Q: The target is a bacterial HNH domain-containing protein: MAFSDEVVRQAWIRAGGKCECKRTTHNHYYGRCNKDLVWENRGREEGRGAWEAHHISSTGGDTLSNCEILCWDCHRQTF

The starting antibody Fv, numbered sequentially along each chain, is: VH: QVQLVQSGAEVKKPGSSVKVSCKASGGDFTLQIFHWVRQAPGQGLEWIGRIVALDGVTNYNQKFKGRATITADKSTSTAYMELSSLRSEDTAVYYCARPDYWNLLILEYWGQGTLVTVSS VL: QIQLTQSPSSLSASVGDRVTITCSASSSVRDIYWYQQKPGKAPKAWIYYTDELESGVPSRFSGSGSGTDYTLTISSLQPEDFATYYCQQSYDYIWTFGGGTKVEIK

The two are predicted to dock like this:
């Protein structure tokens, strides 16, 4: 499954360039992660502002509502 | 080319409201976040709030809660900020601004500013 | 809301001096963003992600910091650096600016 470029761009603007994770089982400083992200670092596994477009539900399709912008640390914790 | 063109200067009486417009051109309006920032004469920058044009979600500085309303109109590619119950300390230049798409955490593009003068 | 305190509020320095401006946050933030503003003009984006210069910003400018304490440094002040500098944060969707630091050339 892969999000279209348009879905990722829309999710990026919704996220405000910040990690959207609200999972209480992660090590977040203030609840929502809000780590500042770097657009060009999509797909990197580490480094400043590394992030990924994550499927909230593995069965929910490639839609905007199923697309969550996650920093690398939060994305890794969803494995 | 990104442009943000604001409405003209306004003179208002205390207790009234003002609505400043910001016409955006360049790029897809729905992929933009509009911020409003004011600066009183001789003073610093003060963030009022923002709107995500895609879904209309707004966030406001608590100082302006209940007085400021930020909206966006996709059909005219225009963002608005309305400030009610005006006081003399609301005299300021009001800017609309937006980030570059690639870096949403700093304001790259600024309108020319709108002077709002509140006097009795 | 996270308050940003800039210090000093103003300063006067000579051409060639090293100038340091501080920005202290009331609680930990992810990164600090800096703007330069000249009189009668809108602010300009200057430094993003704490330490990355905007295109066209001279290399004499640098940024640093983490947690609550951040700095903007001008290694050798030039006449065109006369301006007010603002720090900004956006950690909690609620943006705040520092009070500004006015830099004057003697």
């Amino acid at each position: 499954m892969a999000f279209s470029d348009e879905v990722v761009r829309q999710a990026w603007i919704r996220a405000g360039g910040k990690c959207e994770c609200k999972r209480t089982t992660h090590n977040h400083y203030y609840g929502r992660c809000n780590k500042d992200l770097v657009w060009e670092n999509r797909g990197r596994e580490e480094g400043r502002g590394a992030w990924e477009a994550h499927h909230i539900s593995s069965t929910g399709g490639d839609t905007l509502s199923n697309c969550e912008i996650l920093c690398w640390d939060c994305h890794r914790q969803t494995f | 080319q990104v442009q943000l063109v604001q409405s003209g200067a306004e003179v208002k009486k205390p207790g009234s409201s003002v609505k400043v417009s910001c016409k955006a051109s360049g790029g897809d309006f729905t992929l933009q976040i509009f911020h409003w920032v004011r600066q009183a004469p001789g003073q610093g920058l003060e963030w009022i709030g923002r709107i995500v044009a895609l879904d209309g979600v707004t966030n406001y500085n608590q100082k302006f809660k209940g007085r400021a309303t930020i909206t966006a109109d996709k059909s005219t590619s225009t963002a608005y900020m309305e400030l009610s119950s005006l006081r003399s300390e609301d005299t300021a230049v009001y800017y609309c601004a937006r980030p570059d798409y690639w870096n949403l955490l700093i304001l790259e593009y600024w309108g020319q500013g709108t002077l709002v003068t509140v006097s009795s | 809301q996270i308050q940003l305190t800039q210090s000093p509020s103003s300063l006067s320095a000579s051409v060639g001096d090293r100038v340091t401006i501080t920005c202290s946050a009331s609680s930990s933030v992810r990164d600090i963003y800096w703007y330069q503003q000249k009189p009668g003009k809108a602010p300009k984006a200057w430094i993003y992600y704490t330490d990355e210069l905007e295109s066209g910003v001279p290399s004499r400018f640098s940024g640093s910091g983490s947690g609550t304490d951040y700095t903007l440094t001008i290694s050798s002040l030039q006449p065109e650096d006369f301006a007010t500098y603002y720090c900004q944060q956006s950690y909690d969707y609620i943006w705040t600016f520092g009070g500004g630091t006015k830099v004057e050339i003697k």

A: All structures and binding changes discussed here are computed predictions, not laboratory measurements.

Q: Light-chain Tyr91, in CDR-L3, only grazes target Lys18, Tyr29, Cys33 and Asn34. Should I prioritize Tyr91→Lys?

A: No, deprioritize it; predicted binding falls sharply, and no reliable pose emerges. Such light contacts hardly explain the drop, though a positive charge near target Lys18 may be unwelcome.

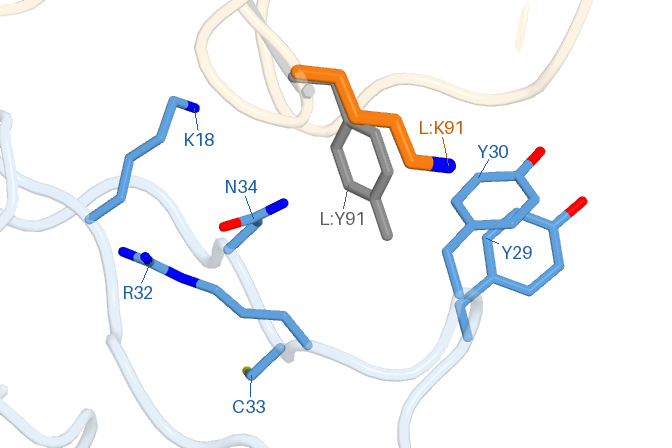
Light-chain Tyr91→Lys is overlaid on the baseline pose near target Lys18 and Tyr29, with the old side chain gray, the new one orange and target residues blue. Throughout, dashed lines are the polar contacts of just the one model drawn; some don't hold up in repeat predictions, and the text doesn't count them.

Q: Heavy-chain Ile33 rests against target Ile13, and light-chain Asp51 forms a salt bridge with target Arg48. Does heavy-chain Ile33→Val + light-chain Asp51→Tyr + light-chain Tyr91→Ile enhance binding?

A: No, it greatly reduces predicted binding, leaving no trustworthy pose. Losing the charge pair or trimming the hydrophobic contact could contribute, but the replacements cannot be judged separately.

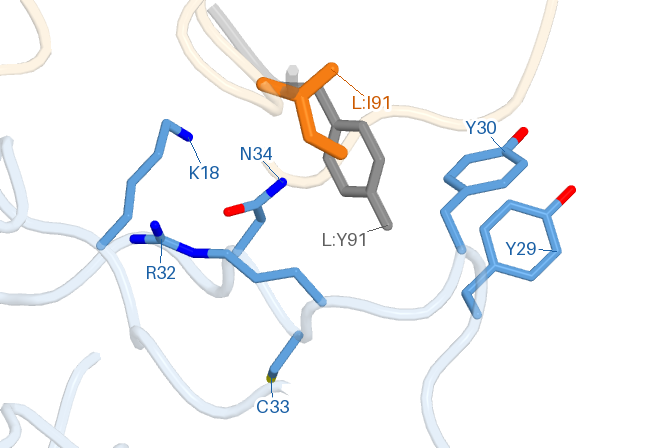
Light-chain Tyr91→Ile is overlaid on the baseline pose near target Lys18, Tyr29 and Asn34.

Q: Heavy-chain Leu31, in CDR-H1, lies against Gln10 and Ile13 on a target helix. Should Leu31→Asp be considered a gain-of-binding variant?

A: No, it is predicted to lose a great deal of binding. The complex cannot be placed confidently. Aspartate probably suits the nonpolar face of target Ile13 poorly, and nearby target Glu6 may repel it.

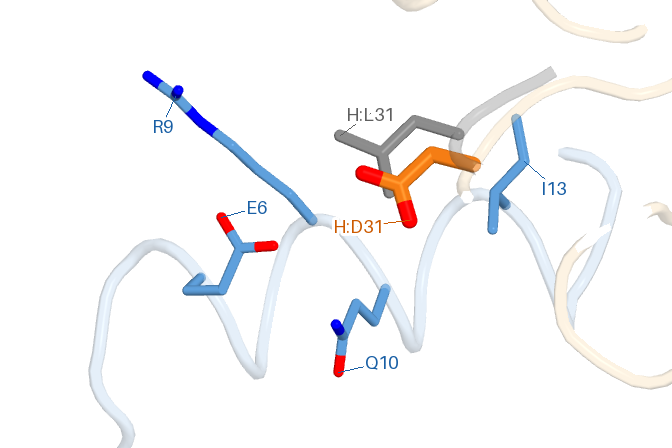
Heavy-chain Leu31→Asp is overlaid on the baseline pose beside target Glu6, Gln10 and Ile13.

Q: Heavy-chain Leu105, in CDR-H3, contacts target Lys18 and Asp36. Does Leu105→Ser reduce the binder's hold?

A: No, the modelled hold is essentially unaffected, so the baseline stays. Serine hydrogen-bonds to target Asp36. Elsewhere, light-chain Arg30 gains packing against target Cys33, while heavy-chain Leu31 loses its packing against target Gln10. These gains and losses may cancel.

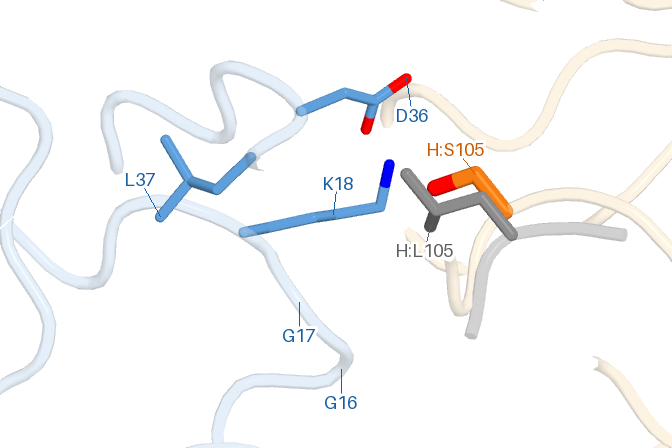
Heavy-chain Leu105→Ser is shown with target Lys18 and Asp36.

Q: In CDR-L1, light-chain Ser28 has no consistent target contact, while light-chain Tyr33 hydrogen-bonds to target Asp36. Is light-chain Ser28→Phe + Tyr33→Val + Tyr91→Thr a stronger binder?

A: No, it is predicted to be weaker. The phenylalanine meets target Tyr29, the valine finds no lasting partner, and the threonine just brushes target Lys18 and Tyr30. The missing bond to target Asp36 is a plausible cost, though it is not isolated here.

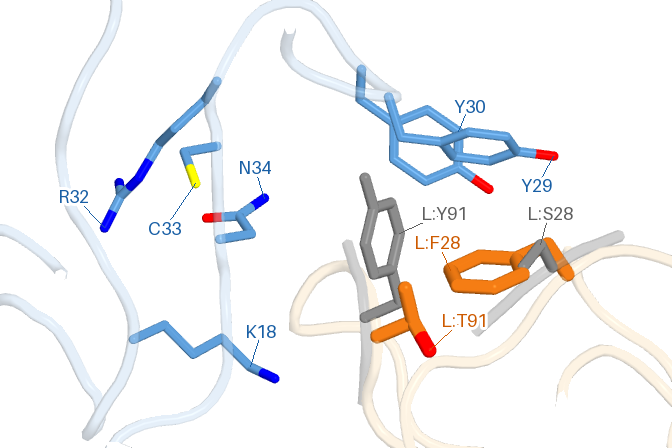
Light-chain Ser28→Phe + Tyr91→Thr appears with target Lys18, Tyr29 and Tyr30.

Q: Give me a call on light-chain Ser28→Trp, at that same unengaged serine: keep, cut, or indifferent?

A: Cut; computed binding worsens greatly, with no dependable pose. Lost serine contacts cannot explain this. The bulky indole may crowd the target loop around Tyr29 and Tyr30.

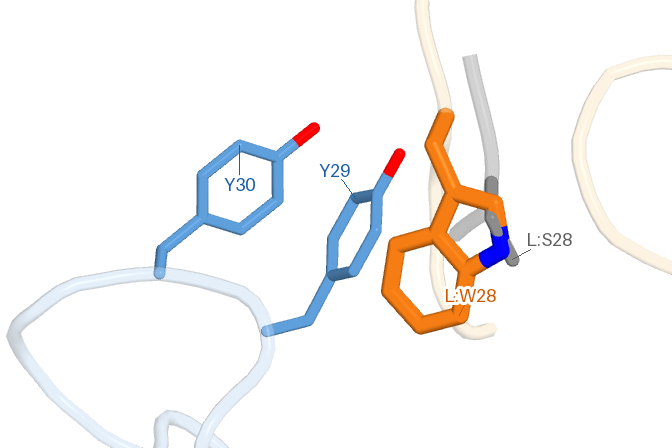
Light-chain Ser28→Trp is shown beside target Tyr29 and Tyr30.

Q: Returning to the leucine against target Gln10 and Ile13, should I prioritize heavy-chain Leu31→Gln?

A: No, deprioritize it; expected binding falls steeply, and the pose is uncertain. Glutamine is neutral, so charge alone cannot account for both losses at this position. The helix probably favors a hydrophobic partner here.

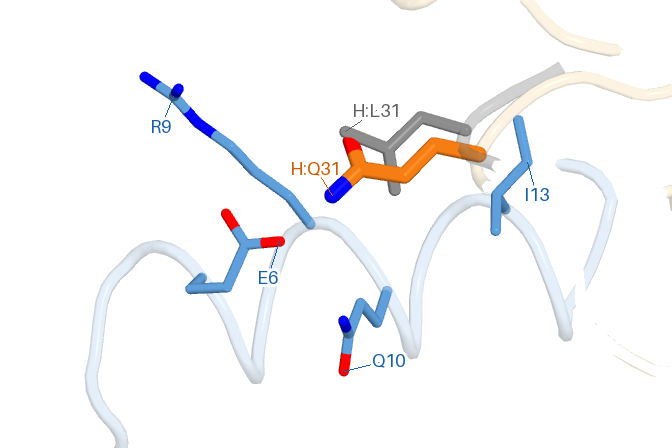
Heavy-chain Leu31→Gln is overlaid on the baseline pose beside target Gln10 and Ile13.

Q: Does heavy-chain Leu105→Trp, replacing the leucine against target Lys18 and Asp36, enhance binding?

A: No, it severely reduces predicted binding and yields no credible pose. Since small, polar serine is tolerated, a large rigid ring may simply not fit against these target loops.

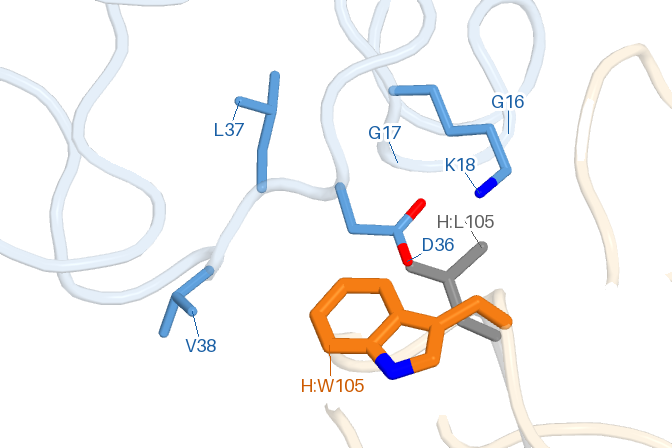
Heavy-chain Leu105→Trp appears with target Gly17, Lys18, Asp36 and Leu37.

Q: Heavy-chain Tyr101, in CDR-H3, nestles among target Arg9, Trp12, Ile13 and Trp39, and its backbone hydrogen-bonds to that Trp12. Is Tyr101→Phe a gain-of-binding variant?

A: Yes, it gains predicted binding and becomes the baseline. Phenylalanine makes the same contacts, so they do not explain the gain. One possibility is that this largely nonpolar patch prefers a ring without a hydroxyl, which is costly to take out of water.

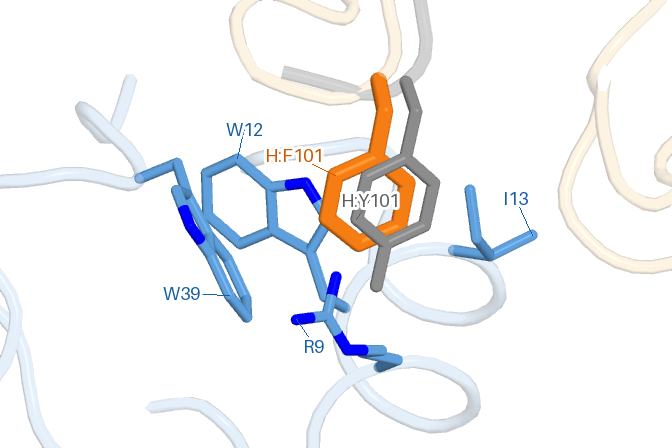
Heavy-chain Tyr101→Phe is shown among target Arg9, Trp12, Ile13 and Trp39.

Q: Heavy-chain Leu31 now contacts target Arg9, Gln10 and Ile13, and heavy-chain Ile33 still meets that isoleucine. Light-chain Tyr93 lies against target Ala15, Lys18 and Arg32, hydrogen-bonding to the alanine's backbone and the arginine. Does heavy-chain Leu31→Asn + heavy-chain Ile33→Thr + light-chain Tyr93→Trp loosen the hold?

A: Yes, the predicted hold is reduced. Asparagine and threonine only skim the helix. Tryptophan covers target Ala15, Gly16, Lys18 and Arg32 without the tyrosine's hydrogen bonds, although the backbone of light-chain Tyr91 gains one to target Lys18. Poorer helix packing would fit the earlier heavy-chain Leu31 results, but any of the replacements could contribute.

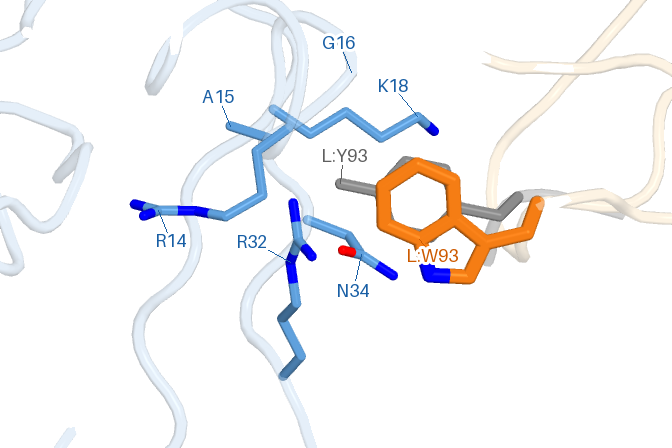
Light-chain Tyr93→Trp appears with target Ala15, Gly16, Lys18 and Arg32.

Q: Heavy-chain Leu105 still rests against target Lys18 and Asp36. Is the Leu105→Gln variant a stronger binder?

A: Yes, it is predicted to be stronger and becomes the baseline. Glutamine keeps both contacts and adds hydrogen bonds to target Lys18 and the backbone of target Gly16 and Gly17, though heavy-chain Trp102 loses its packing against target Trp39. The flexible amide probably offers polarity that leucine lacks and reach that serine lacks, without tryptophan's bulk.

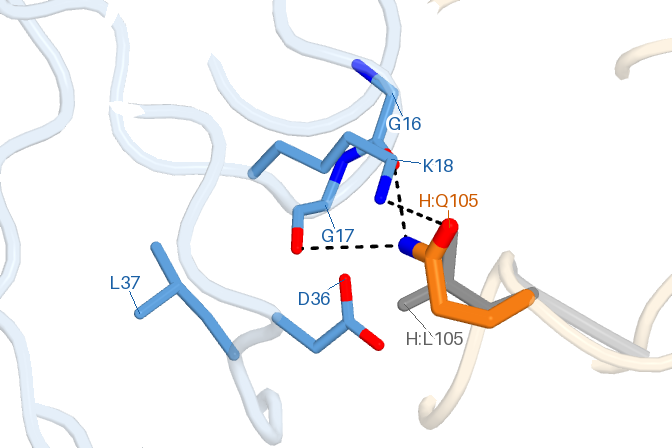
Heavy-chain Leu105→Gln is shown with target Gly16, Gly17, Lys18 and Asp36.

Q: Heavy-chain Trp102 shares a backbone hydrogen bond with target Trp39. Light-chain Arg30 bonds to the backbone of target Cys33 and touches target Lys35. Light-chain Tyr91 now leans on target Tyr29, its backbone bonding to target Asn34. What is the call on heavy-chain Trp102→Tyr + light-chain Arg30→Tyr + light-chain Tyr91→Val: keep, cut, or indifferent?

A: Keep; computed binding improves, and all three enter the baseline. Heavy-chain Tyr102 hydrogen-bonds to target Arg9 and lies against target Trp39. Light-chain Tyr30 retains the bond to target Cys33 and contacts target Asn34 and Lys35. Light-chain Val91 meets the target's own Tyr30, and the backbone of light-chain Asp92 bonds to target Asn34. The fit may be closer, but no single replacement can take the credit.

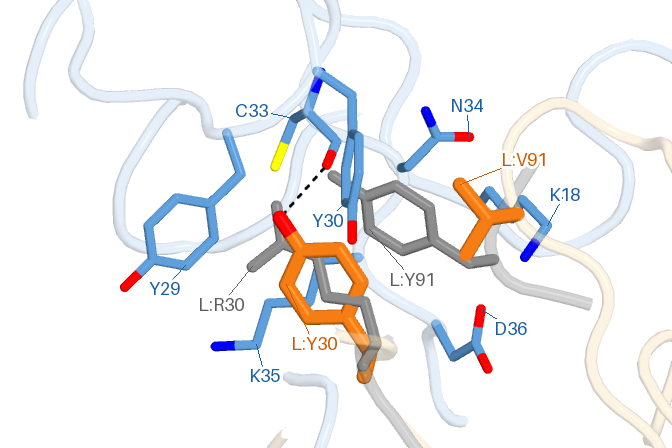
Light-chain Arg30→Tyr + Tyr91→Val appears with target Tyr30, Cys33, Asn34 and Lys35.

Q: Should I prioritize light-chain Tyr30→Phe, changing the residue that bonds to target Cys33?

A: There is no particular reason to; predicted binding is about unchanged, and the baseline stays. The ring still contacts target Asn34 and Lys35. The bond to target Cys33 disappears, while light-chain Ser27 gains one to target Tyr30, so the hydroxyl seems dispensable or compensated.

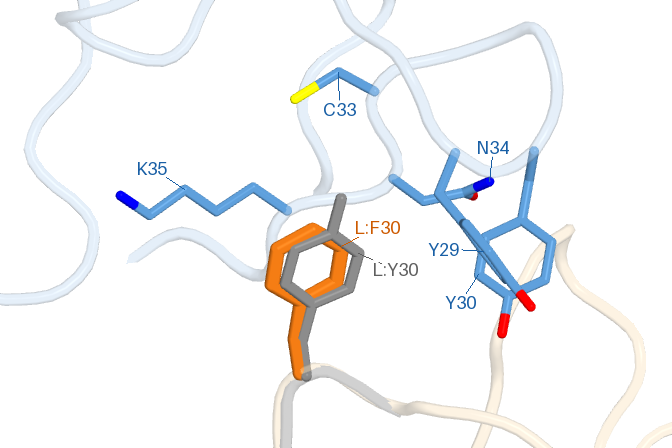
Light-chain Tyr30→Phe is shown beside target Cys33, Asn34 and Lys35.

Q: Heavy-chain Asp55, in CDR-H2, scarcely reaches target Arg14. Heavy-chain Tyr102 engages target Arg9 and Trp39, and light-chain Tyr30 spans target Cys33 to Lys35. Does heavy-chain Asp55→Ser + heavy-chain Tyr102→Phe + light-chain Tyr30→Asn enhance binding?

A: No, it reduces modelled binding. Serine makes no stable contact, and phenylalanine keeps target Trp39 but loses the bond to target Arg9. Asparagine bonds to the backbone of target Asn34 but gives up the ring's packing, which may be part of the cost.

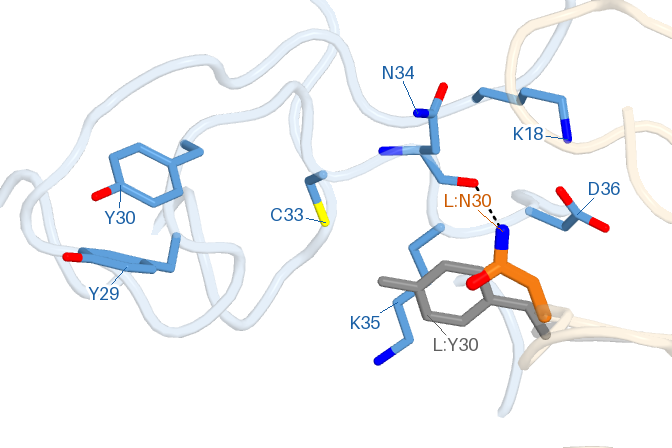
Light-chain Tyr30→Asn appears with target Cys33, Asn34 and Lys35.

Q: Heavy-chain Leu104 fits against target Trp12, Ile13, Gly16 and Gly17, and light-chain Tyr93 still engages target Ala15, Lys18 and Arg32. Is heavy-chain Tyr102→Phe + heavy-chain Leu104→Gly + light-chain Tyr93→Asn a gain-of-binding variant?

A: No, the predicted loss is large. Phenylalanine stays against target Trp39, but glycine and asparagine make only glancing contacts. Light-chain Ser27 gains a hydrogen bond to target Tyr30. Stripping packing from around the helix's end is the likely problem, although the shares of the replacements are unclear.

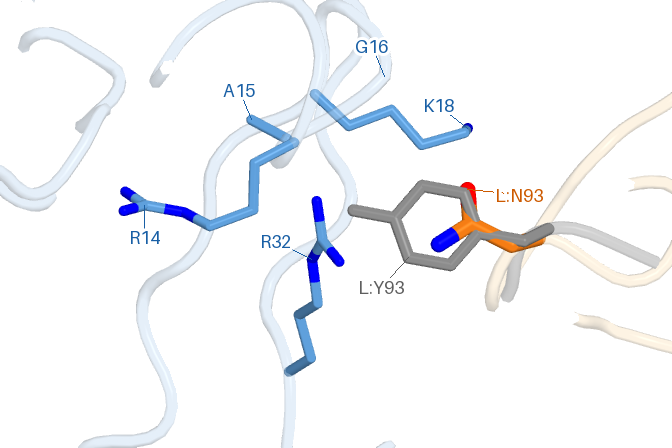
Light-chain Tyr93→Asn is shown with target Ala15, Lys18 and Arg32.

Q: Does heavy-chain Tyr102→Phe alone, at the contact with target Arg9 and Trp39, reduce the hold?

A: No, the expected hold is much the same, and the baseline keeps tyrosine. The ring still meets target Trp39, so the lost bond to target Arg9 seems to matter little. This points toward the other replacements in the two preceding variants as the source of their losses.

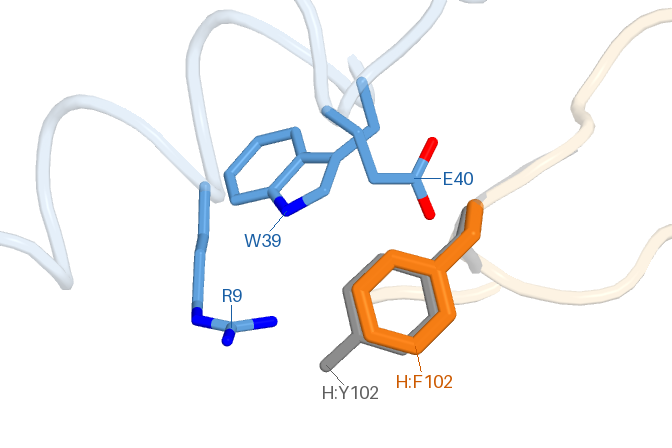
Heavy-chain Tyr102→Phe appears beside target Arg9 and Trp39.

Q: Is light-chain Tyr93→Asp, removing the ring against target Ala15, Lys18 and Arg32, a stronger binder?

A: No, it is predicted to bind about as well and is not carried forward. Aspartate forms salt bridges with target Lys18 and Arg32, and light-chain Asp31 and Tyr33 gain packing against target Asp36. However, heavy-chain Gln105 loses its bond to target Gly16 and its contacts with target Lys18. The charge pairs probably just offset what is lost.

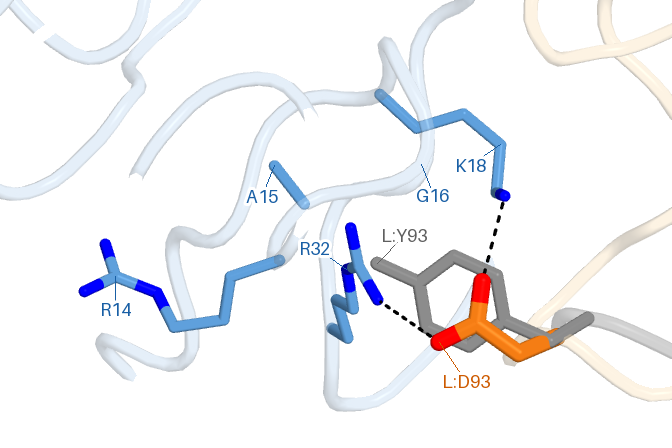
Light-chain Tyr93→Asp is shown with target Ala15, Lys18 and Arg32.

Q: Which design is best overall?

A: It is the baseline carrying heavy-chain Tyr101→Phe + Trp102→Tyr + Leu105→Gln and light-chain Arg30→Tyr + Tyr91→Val. It is predicted to bind far better than the start, with a confidently modelled interface. Its sequence is: VH: QVQLVQSGAEVKKPGSSVKVSCKASGGDFTLQIFHWVRQAPGQGLEWIGRIVALDGVTNYNQKFKGRATITADKSTSTAYMELSSLRSEDTAVYYCARPDFYNLQILEYWGQGTLVTVSS VL: QIQLTQSPSSLSASVGDRVTITCSASSSVYDIYWYQQKPGKAPKAWIYYTDELESGVPSRFSGSGSGTDYTLTISSLQPEDFATYYCQQSVDYIWTFGGGTKVEIK

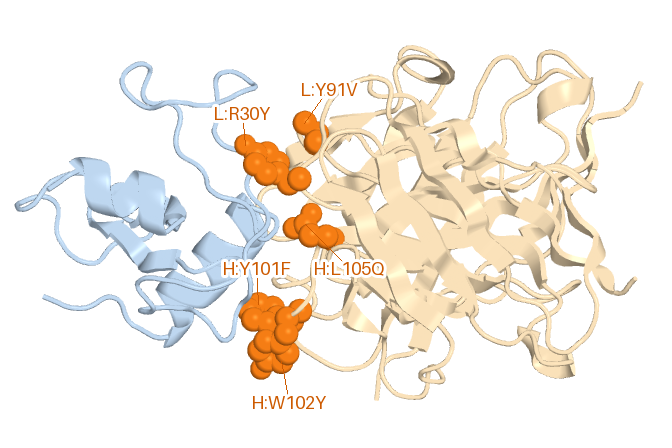
The whole final complex shows the target in pale blue, the binder in pale orange and side chains that differ from the start as orange spheres.

Q: What does this target want from a binder?

A: The predictions favor hydrophobic cover for the target helix around Trp12 and Ile13, supplied by heavy-chain Leu31, Ile33, Phe101 and Leu104. Of these, only positions 31 and 101 are varied alone. Beside target Trp39, either tyrosine or phenylalanine serves at heavy-chain 102.

Along the target loops, they favor glutamine at heavy-chain 105, where it reaches the backbone of target Gly16 and Gly17. Light-chain 30 appears to suit an aromatic ring, and light-chain 93 accepts tyrosine or aspartate facing target Lys18 and Arg32. Light-chain Val91 has support only in combination. The best design also retains light-chain Tyr33 bonded to target Asp36, and light-chain Tyr49, Asp51 and Glu52 around target Arg48.

The predictions argue against polar or acidic residues at heavy-chain 31, tryptophan at heavy-chain 105 or light-chain 28, lysine at light-chain 91, and shrinking several packed side chains at once.